Scientist: This site mixes greasy leucine and methionine side chains with acidic groups, so a binder has to cover the former without stranding the latter away from water. The target is an Lrp/AsnC family transcriptional regulator from Halobacteria, possibly a single domain of it.

Its sequence: MDMANIRLNDADEAILQHLRDGRVTAAFLAKRTDWEREYLTQRLIRLDEHDLVQNLEGVGLYELLDEPVQA

The starting nanobody: EVQLVESGGGVVQPGGSLRLSCAASGFTISLRTMYWYRQAAGIERELIAAITKGGNIEYVDSVKGRFTISRDNSENTMYLQMNSLRAEDTGLYYCARLGLLFGPTPIEVVIIWGQGTLVTVSS

In silico complex, binder last:
Amino acid sequence: MDMANIRLNDADEAILQHLRDGRVTAAFLAKRTDWEREYLTQRLIRLDEHDLVQNLEGVGLYELLDEPVQA
Amino acid sequence: EVQLVESGGGVVQPGGSLRLSCAASGFTISLRTMYWYRQAAGIERELIAAITKGGNIEYVDSVKGRFTISRDNSENTMYLQMNSLRAEDTGLYYCARLGLLFGPTPIEVVIIWGQGTLVTVSS
Repeated sequence: MDMANIRLNDADEAILQHLRDGRVTAAFLAKRTDWEREYLTQRLIRLDEHDLVQNLEGVGLYELLDEPVQA
Repeated sequence: EVQLVESGGGVVQPGGSLRLSCAASGFTISLRTMYWYRQAAGIERELIAAITKGGNIEYVDSVKGRFTISRDNSENTMYLQMNSLRAEDTGLYYCARLGLLFGPTPIEVVIIWGQGTLVTVSS
């Protein structure tokens, strides 16, 4: 049971930084990053499982679940 | 402001029961995966139970069958029913959720938790 021990990699960082600007899809992110769509989809699913992002209507449109908090 | 407040801890004999509460404010508990952790003296904080927003529940083996996690969405509160308590269950109990801390790169996943509630199992 490791659900609270999520570690972010470089792809996760890129996904979350794009999400600060608005909703994204894996396809959109693939156009804006160096990662493949399938890999980005896997990362988005993992982030959603940990309630860091949410999949709107289950259609692959993602947004941040909380508003970003600055340090 | 996101806040978690644990309560319901106390002193019980082995074999006894306690129900812990985790009152949430600043967010809706039913829209989040929520966790219970505990910490015994000299040991790192240990994840013991989780309930997802979809209602899926997981326990570590050491508490499975004895502890039951639940929530009351109308009160925005999560519970941990602890039965058949043992001396090794003694510790400080926390509820928690994940959050994100944006700042200088990299982004950090953080754990948001409360102050804890003390459970002591002794004869």

Colleague: Structures and binding changes alike come from computation, not laboratory measurement. Mutations are always in the binder, numbered sequentially rather than by an antibody scheme. Each candidate is built on and compared with the reference, the best design so far.

Scientist: How do R32Y, E58Y and T105R affect the thermodynamic favourability of binding?

Colleague: Arg32 rests on target Leu65 and forms a salt bridge with Asp66; Glu58 and Thr105 touch target Met1 and Glu13, respectively. Predicted favourability goes down. No reliable pose emerges, so the loss of that charge pair is only one possible cause.

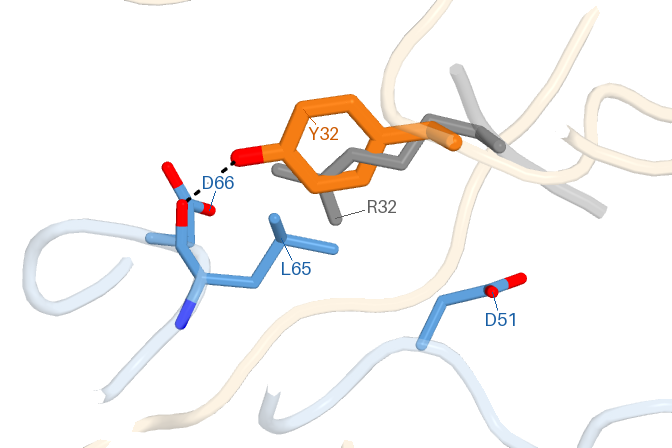
R32Y near target Asp51, Leu65 and Asp66, with the old side chain gray, the new one orange and target residues blue. Each close-up shows one of several predicted models, with close polar atoms joined by dashes; the text counts only contacts that most of the models share.

Scientist: Does G54L with P106G hurt or help?

Colleague: Gly54 has no persistent contact, and Pro106 grazes target Glu13. Neither, the prediction says, so the reference stays. The new residues make no steady contact, and target Glu13 loses its packing with binder Thr105 and its hydrogen bond to the Ile107 backbone, suggesting both are dispensable.

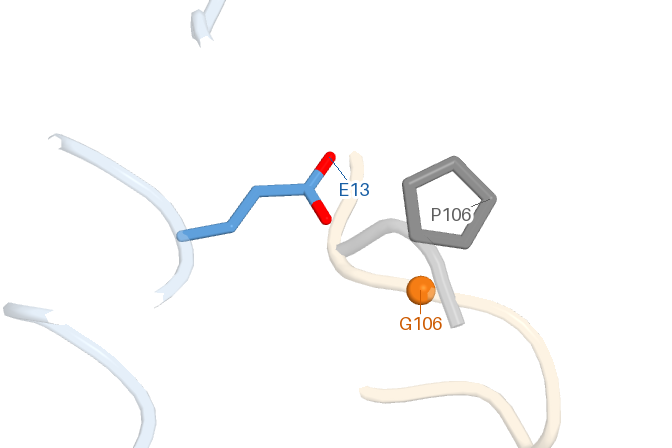
P106G near target Glu13.

Scientist: Are R32H, L98N and F102G worth making?

Colleague: Arg32 pairs with target Asp66, and Leu98 touches target His50. Phe102 lies against target Arg20, Leu64 and Pro68, with backbone hydrogen bonds to Val69 and Ala71. Probably not; binding is predicted to fall. The pose is uncertain, but losing two hydrophobic side chains and a charge is plausibly costly.

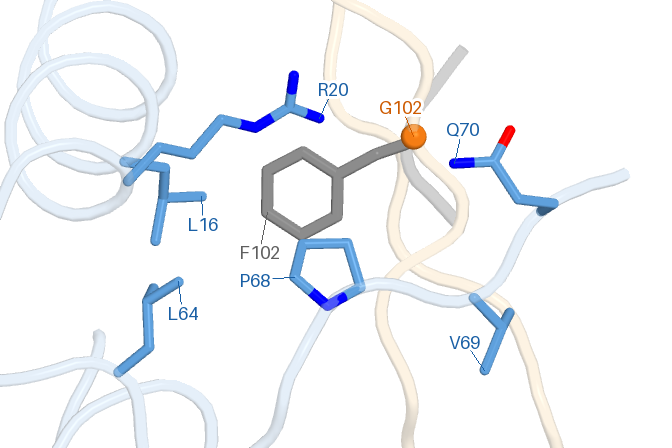
F102G near target Leu16, Arg20, Leu64 and Pro68.

Scientist: If the binder carried F102N and G103L, would it bind more strongly?

Colleague: Phe102 covers that same patch, while Gly103 brushes target Ala71. No, it is predicted to weaken greatly, with no dependable pose. Asparagine may be a poor substitute for the ring, or leucine may restrict a turn that glycine allows.

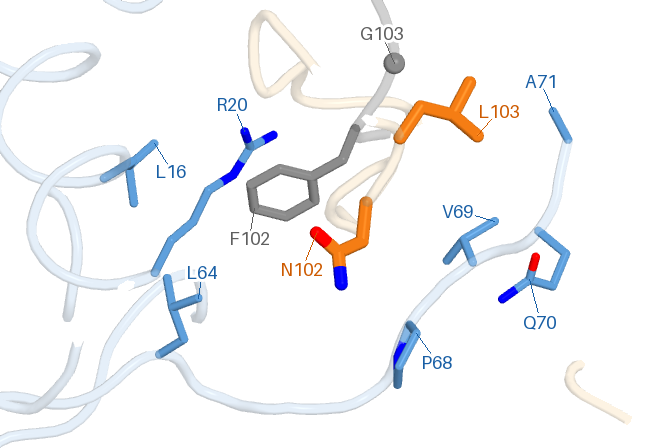
F102N and G103L near target Arg20, Pro68 and Ala71.

Scientist: What does T105A do to the favourability of binding?

Colleague: Thr105 leans on target Glu13. Computed favourability is essentially unaffected, and the starting design remains the reference. Alanine makes no lasting contact, so that packing probably contributes little.

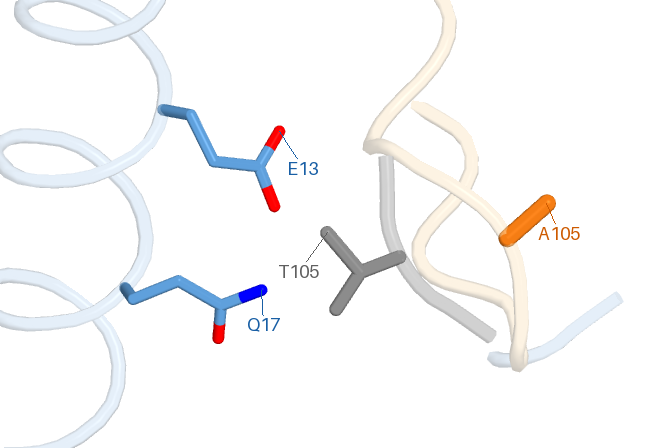
T105A near target Glu13 and Gln17.

Scientist: Say whether R97K hurts or helps.

Colleague: Arg97, in CDR3, forms a salt bridge with target Asp66. It helps in the prediction, and this becomes the reference. Lysine keeps the bridge, and binder Arg32 gains packing on target Asp51. Arginine's broad charged tip may fit less comfortably at position 97.

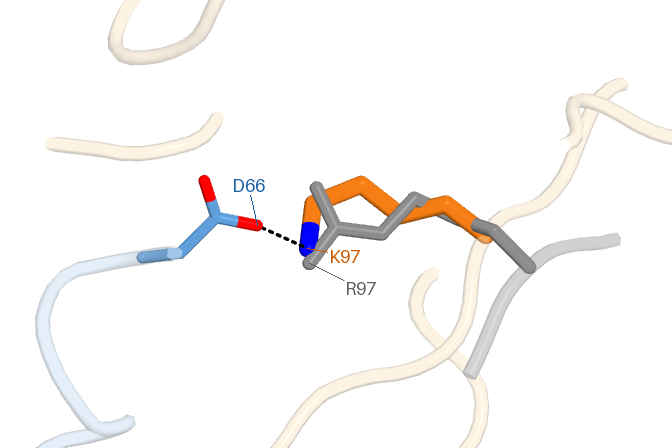
R97K near target Asp66.

Scientist: I'm thinking about F27V, L31I and T105I. Worth it?

Colleague: The old residues only skim the target: Phe27 at Asp66, Leu31 at Leu65, and Thr105 at Glu13 and Gln17. Not for binding; no change is expected, so they aren't kept. Ile31 settles against target Leu65, while the other two remain peripheral.

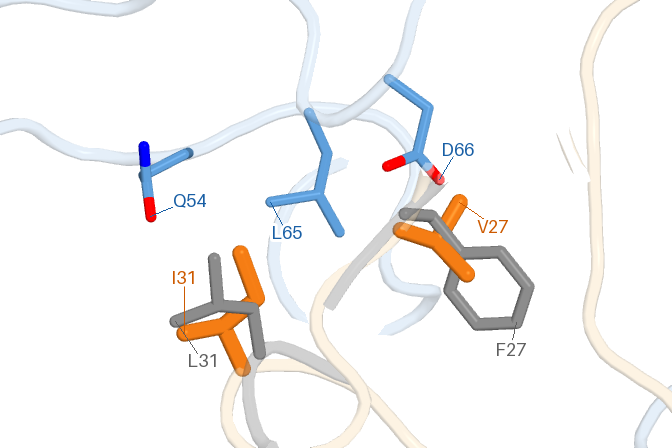
L31I and F27V near target Gln54, Leu65 and Asp66.

Scientist: Would L100Y with V109I strengthen binding?

Colleague: Leu100 sits on target Leu16 and Leu52, with a backbone hydrogen bond to Val69. Val109 covers target Ile6 and Leu8. No, predicted binding weakens sharply. No convincing pose results; both replacements are larger, so either might crowd this hydrophobic patch.

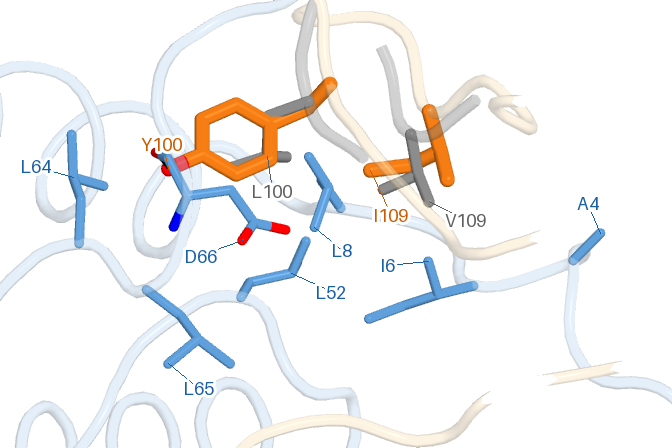
L100Y and V109I near target Ile6, Leu8 and Leu52.

Scientist: How does favourability respond to T33A, E58M and I107R?

Colleague: Thr33 hydrogen-bonds to target Asp51, and Glu58 to the backbone of target Met1. Ile107 nestles among target Leu8, Glu13, Leu16 and Gln17. Modelled favourability drops a long way, and the pose is unresolved. Burying a charge at 107 could be responsible, as could losing the side-chain hydrogen bonds.

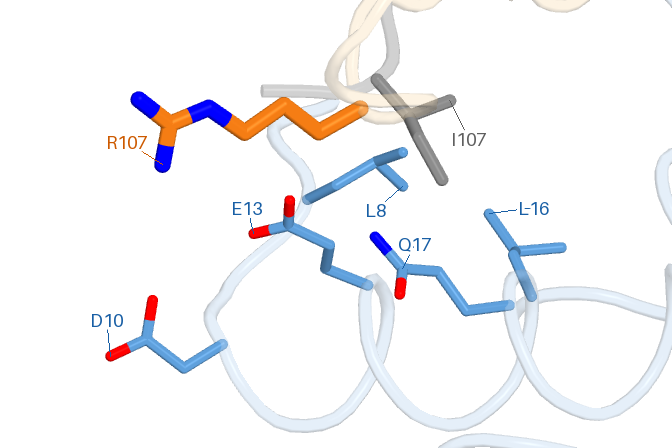
I107R near target Leu8, Glu13, Leu16 and Gln17.

Scientist: Do T52F, E58I and L100D help or hurt?

Colleague: Thr52 grazes target Met1, Glu58 lies against it, and Leu100 meets the target's Leu16 and Leu52. They are predicted to hurt badly. There is no trustworthy pose, but a carboxylate among leucines would shed water without gaining a partner. The changes near target Met1 may also contribute.

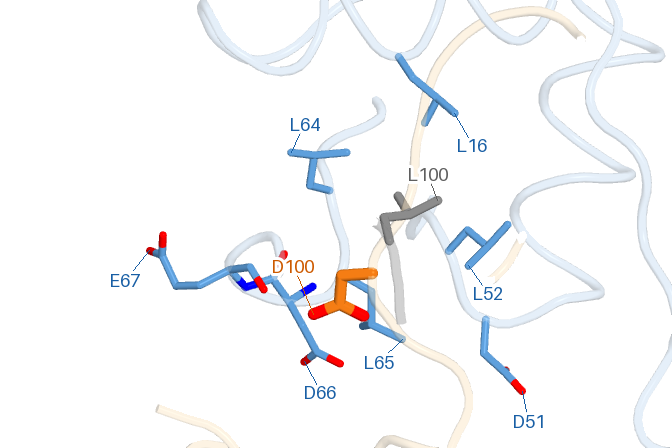
L100D, laid onto the earlier design's pose, near target Leu16, Asp51 and Leu52.

Scientist: Would R32N, Y35N and L100I be worthwhile?

Colleague: Arg32 contacts target Asp51, Leu65 and Asp66, Tyr35 rests on target Met3, and Leu100 occupies the leucine patch. Probably not; a large fall in binding is predicted. With the pose uncertain, the lost charge, the lost ring and isoleucine's different branching all remain suspects.

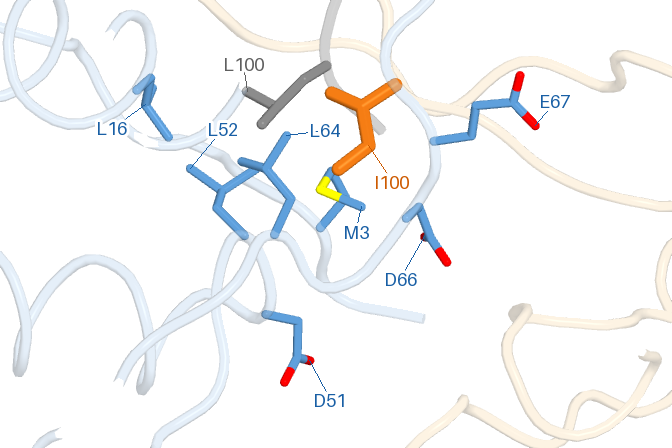
L100I near target Leu16, Leu52 and Leu64.

Scientist: With L31V and L101I, would binding get stronger?

Colleague: Leu31 brushes target Leu65, and Leu101 lies on target Val69 and Ala71. No, it is expected to stay about the same, and the reference stands. The replacements preserve those contacts, suggesting some freedom in hydrophobic shape.

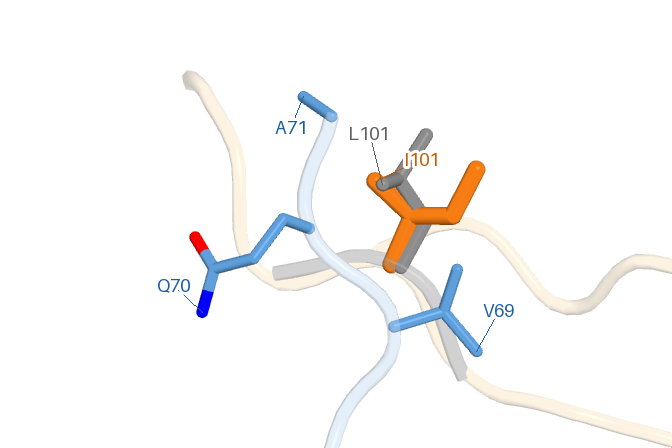
L101I near target Val69, Gln70 and Ala71.

Scientist: How is favourability affected by L31K and P106G?

Colleague: Leu31 and Pro106 lightly touch target Leu65 and Glu13, respectively. Predicted favourability goes up, and both mutations join the reference. Those light contacts persist, and Lys31 also skims target Asp51. Binder Val109 gains target Leu52, although Phe102 loses target Leu64 and Ile107 its backbone bond to target Glu13. Attraction to the acidic surface or a more flexible loop could help; neither mutation is tested alone.

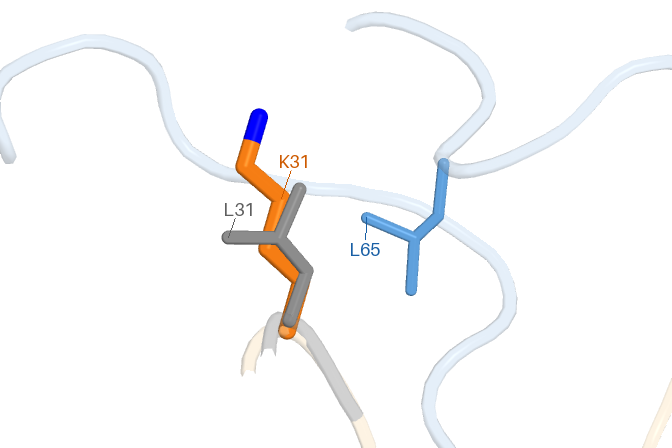
L31K near target Leu65.

Scientist: Tell me whether K31M, R32K and E58M hurt or help.

Colleague: Lys31 and Arg32 face target Asp51 and Leu65, Arg32 bridges to target Asp66, and Glu58 touches target Met1. They hurt predicted binding greatly. Met31 packs against target Leu65 and Lys32 keeps the bridge, but Met58 has no steady contact. Binder Leu47 also loses target Met1, and Val109 loses target Leu52. A looser hold on the target's N-terminus may be part of the cause.

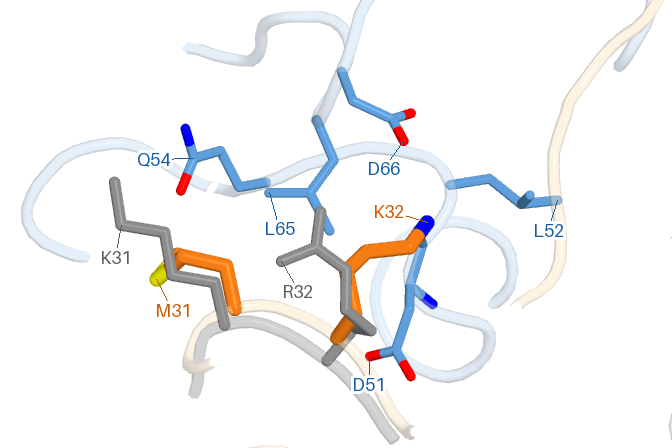
R32K and K31M near target Asp51, Leu65 and Asp66.

Scientist: What about K97Y? Worth it?

Colleague: Lys97 pairs with target Asp66. Not for binding; little change is expected, so lysine stays. Tyrosine hardly reaches that aspartate, but binder Lys53 gains a hydrogen bond to the target's Asp48 backbone, and Val110 meets target Val69. Either these compensate or the bridge matters little.

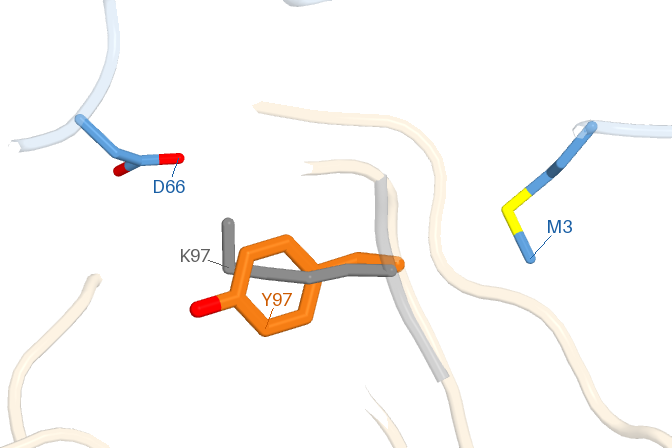
K97Y near target Met3 and Asp66.

Scientist: Would a candidate carrying Y35Q and L101V bind more tightly?

Colleague: Tyr35 covers target Met3, and Leu101 covers target Val69 and Ala71. No, modelled binding is far weaker. Both replacements keep their partners, but target Met3 loses binder Tyr37 and gains Leu47 and Ala50. That rearrangement may matter, though the contacts don't clearly explain so large a drop.

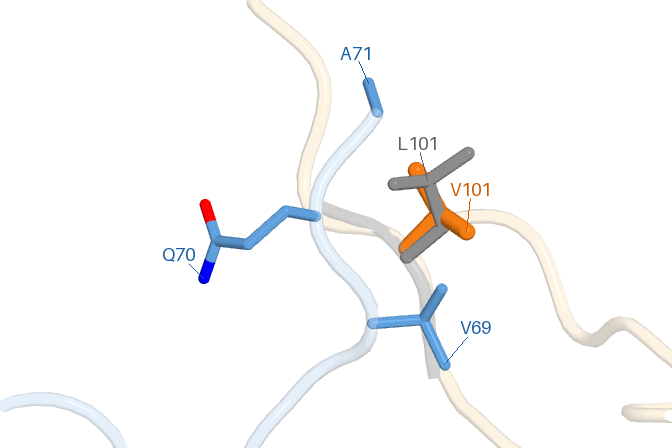
L101V near target Val69, Gln70 and Ala71.

Scientist: What happens to favourability with K31L, I57L and L101D?

Colleague: Lys31 grazes target Asp51 and Leu65, Ile57 has no regular partner, and Leu101 rests on target Val69 and Ala71. Computed favourability goes down. Asp101 only brushes target Val69, and Leu31 only target Asp51. Lost hydrophobic packing and a more negative binder facing an acidic target are both plausible causes.

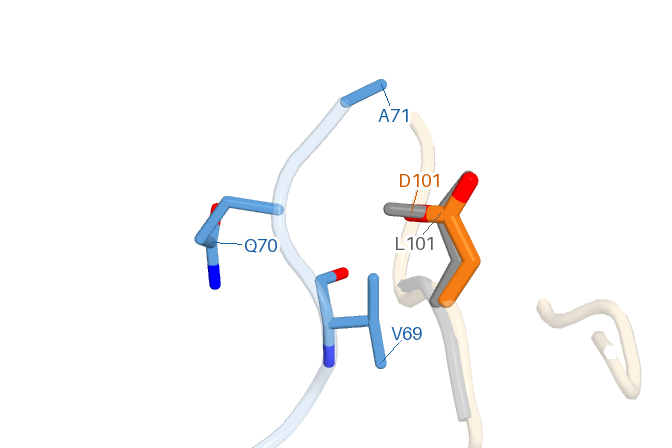
L101D near target Val69, Gln70 and Ala71.

Scientist: Do I57T, L98P and I112L hurt or help?

Colleague: Ile57 makes no steady contact, Leu98 now touches target Met3, and Ile112 touches target Val69. They help predicted binding, and this becomes the reference. Their partners are unchanged, while binder Lys31 settles onto target Leu65 and Thr33 loses its side-chain bond to target Asp51. Proline might stiffen CDR3 usefully, but the contacts offer little explanation, and no single mutation can take the credit.

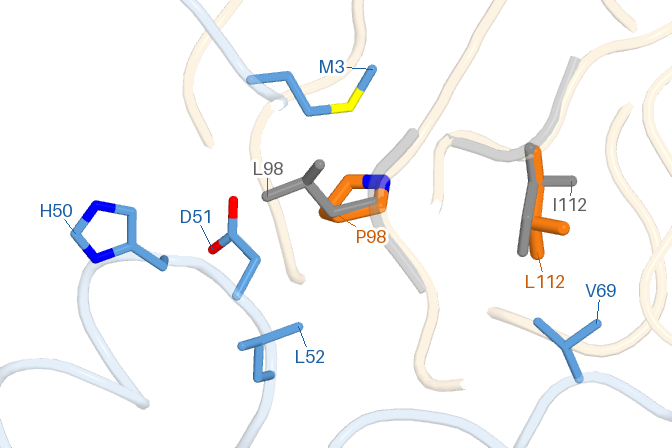
L98P and I112L near target Met3, His50 and Val69.

Scientist: Which design is best overall?

Colleague: That one, carrying L31K, I57T, R97K, L98P, P106G and I112L. It is predicted to bind far better than the start, with a confidently modelled interface.

Its sequence: EVQLVESGGGVVQPGGSLRLSCAASGFTISKRTMYWYRQAAGIERELIAAITKGGNTEYVDSVKGRFTISRDNSENTMYLQMNSLRAEDTGLYYCAKPGLLFGPTGIEVVILWGQGTLVTVSS

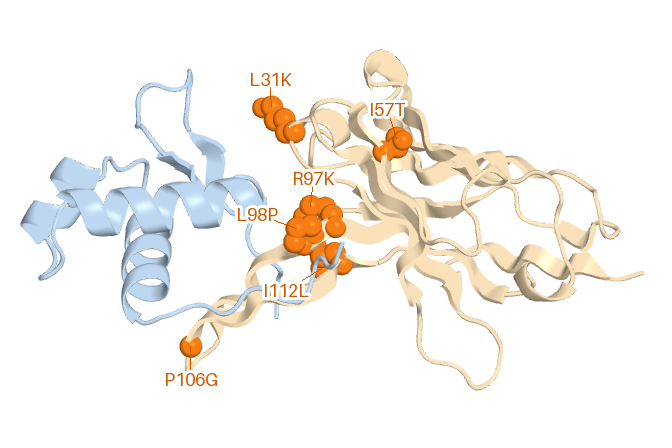
The final complex, with the target pale blue, the binder pale orange and side chains that differ from the start as orange spheres.

Scientist: So what does this target want from a binder?

Colleague: The predictions favour a hydrophobic CDR3: Leu100 on target Leu16 and Leu52, leucine or isoleucine at 101 on target Val69 and Ala71, Phe102 against target Arg20 and Pro68, and Ile107 and Val109 around target Leu8. Binder Tyr35, Tyr37 and Pro98 surround target Met3, while Leu47, Ala50 and Glu58 hold target Met1.

Near the target's Asp51 and Asp66, they favour the binder's positive Lys31 and Arg32, with a backbone hydrogen bond from Thr33. Binder position 97 accepts lysine or tyrosine, and 105 tolerates alanine or isoleucine.

They disfavour putting charges into the hydrophobic contacts, enlarging 100 and 109 together, removing the rings at 35 or 102, and replacing Arg32 or Glu58. Those warnings come from combined mutations, so they apply more firmly to each combination than to any one residue.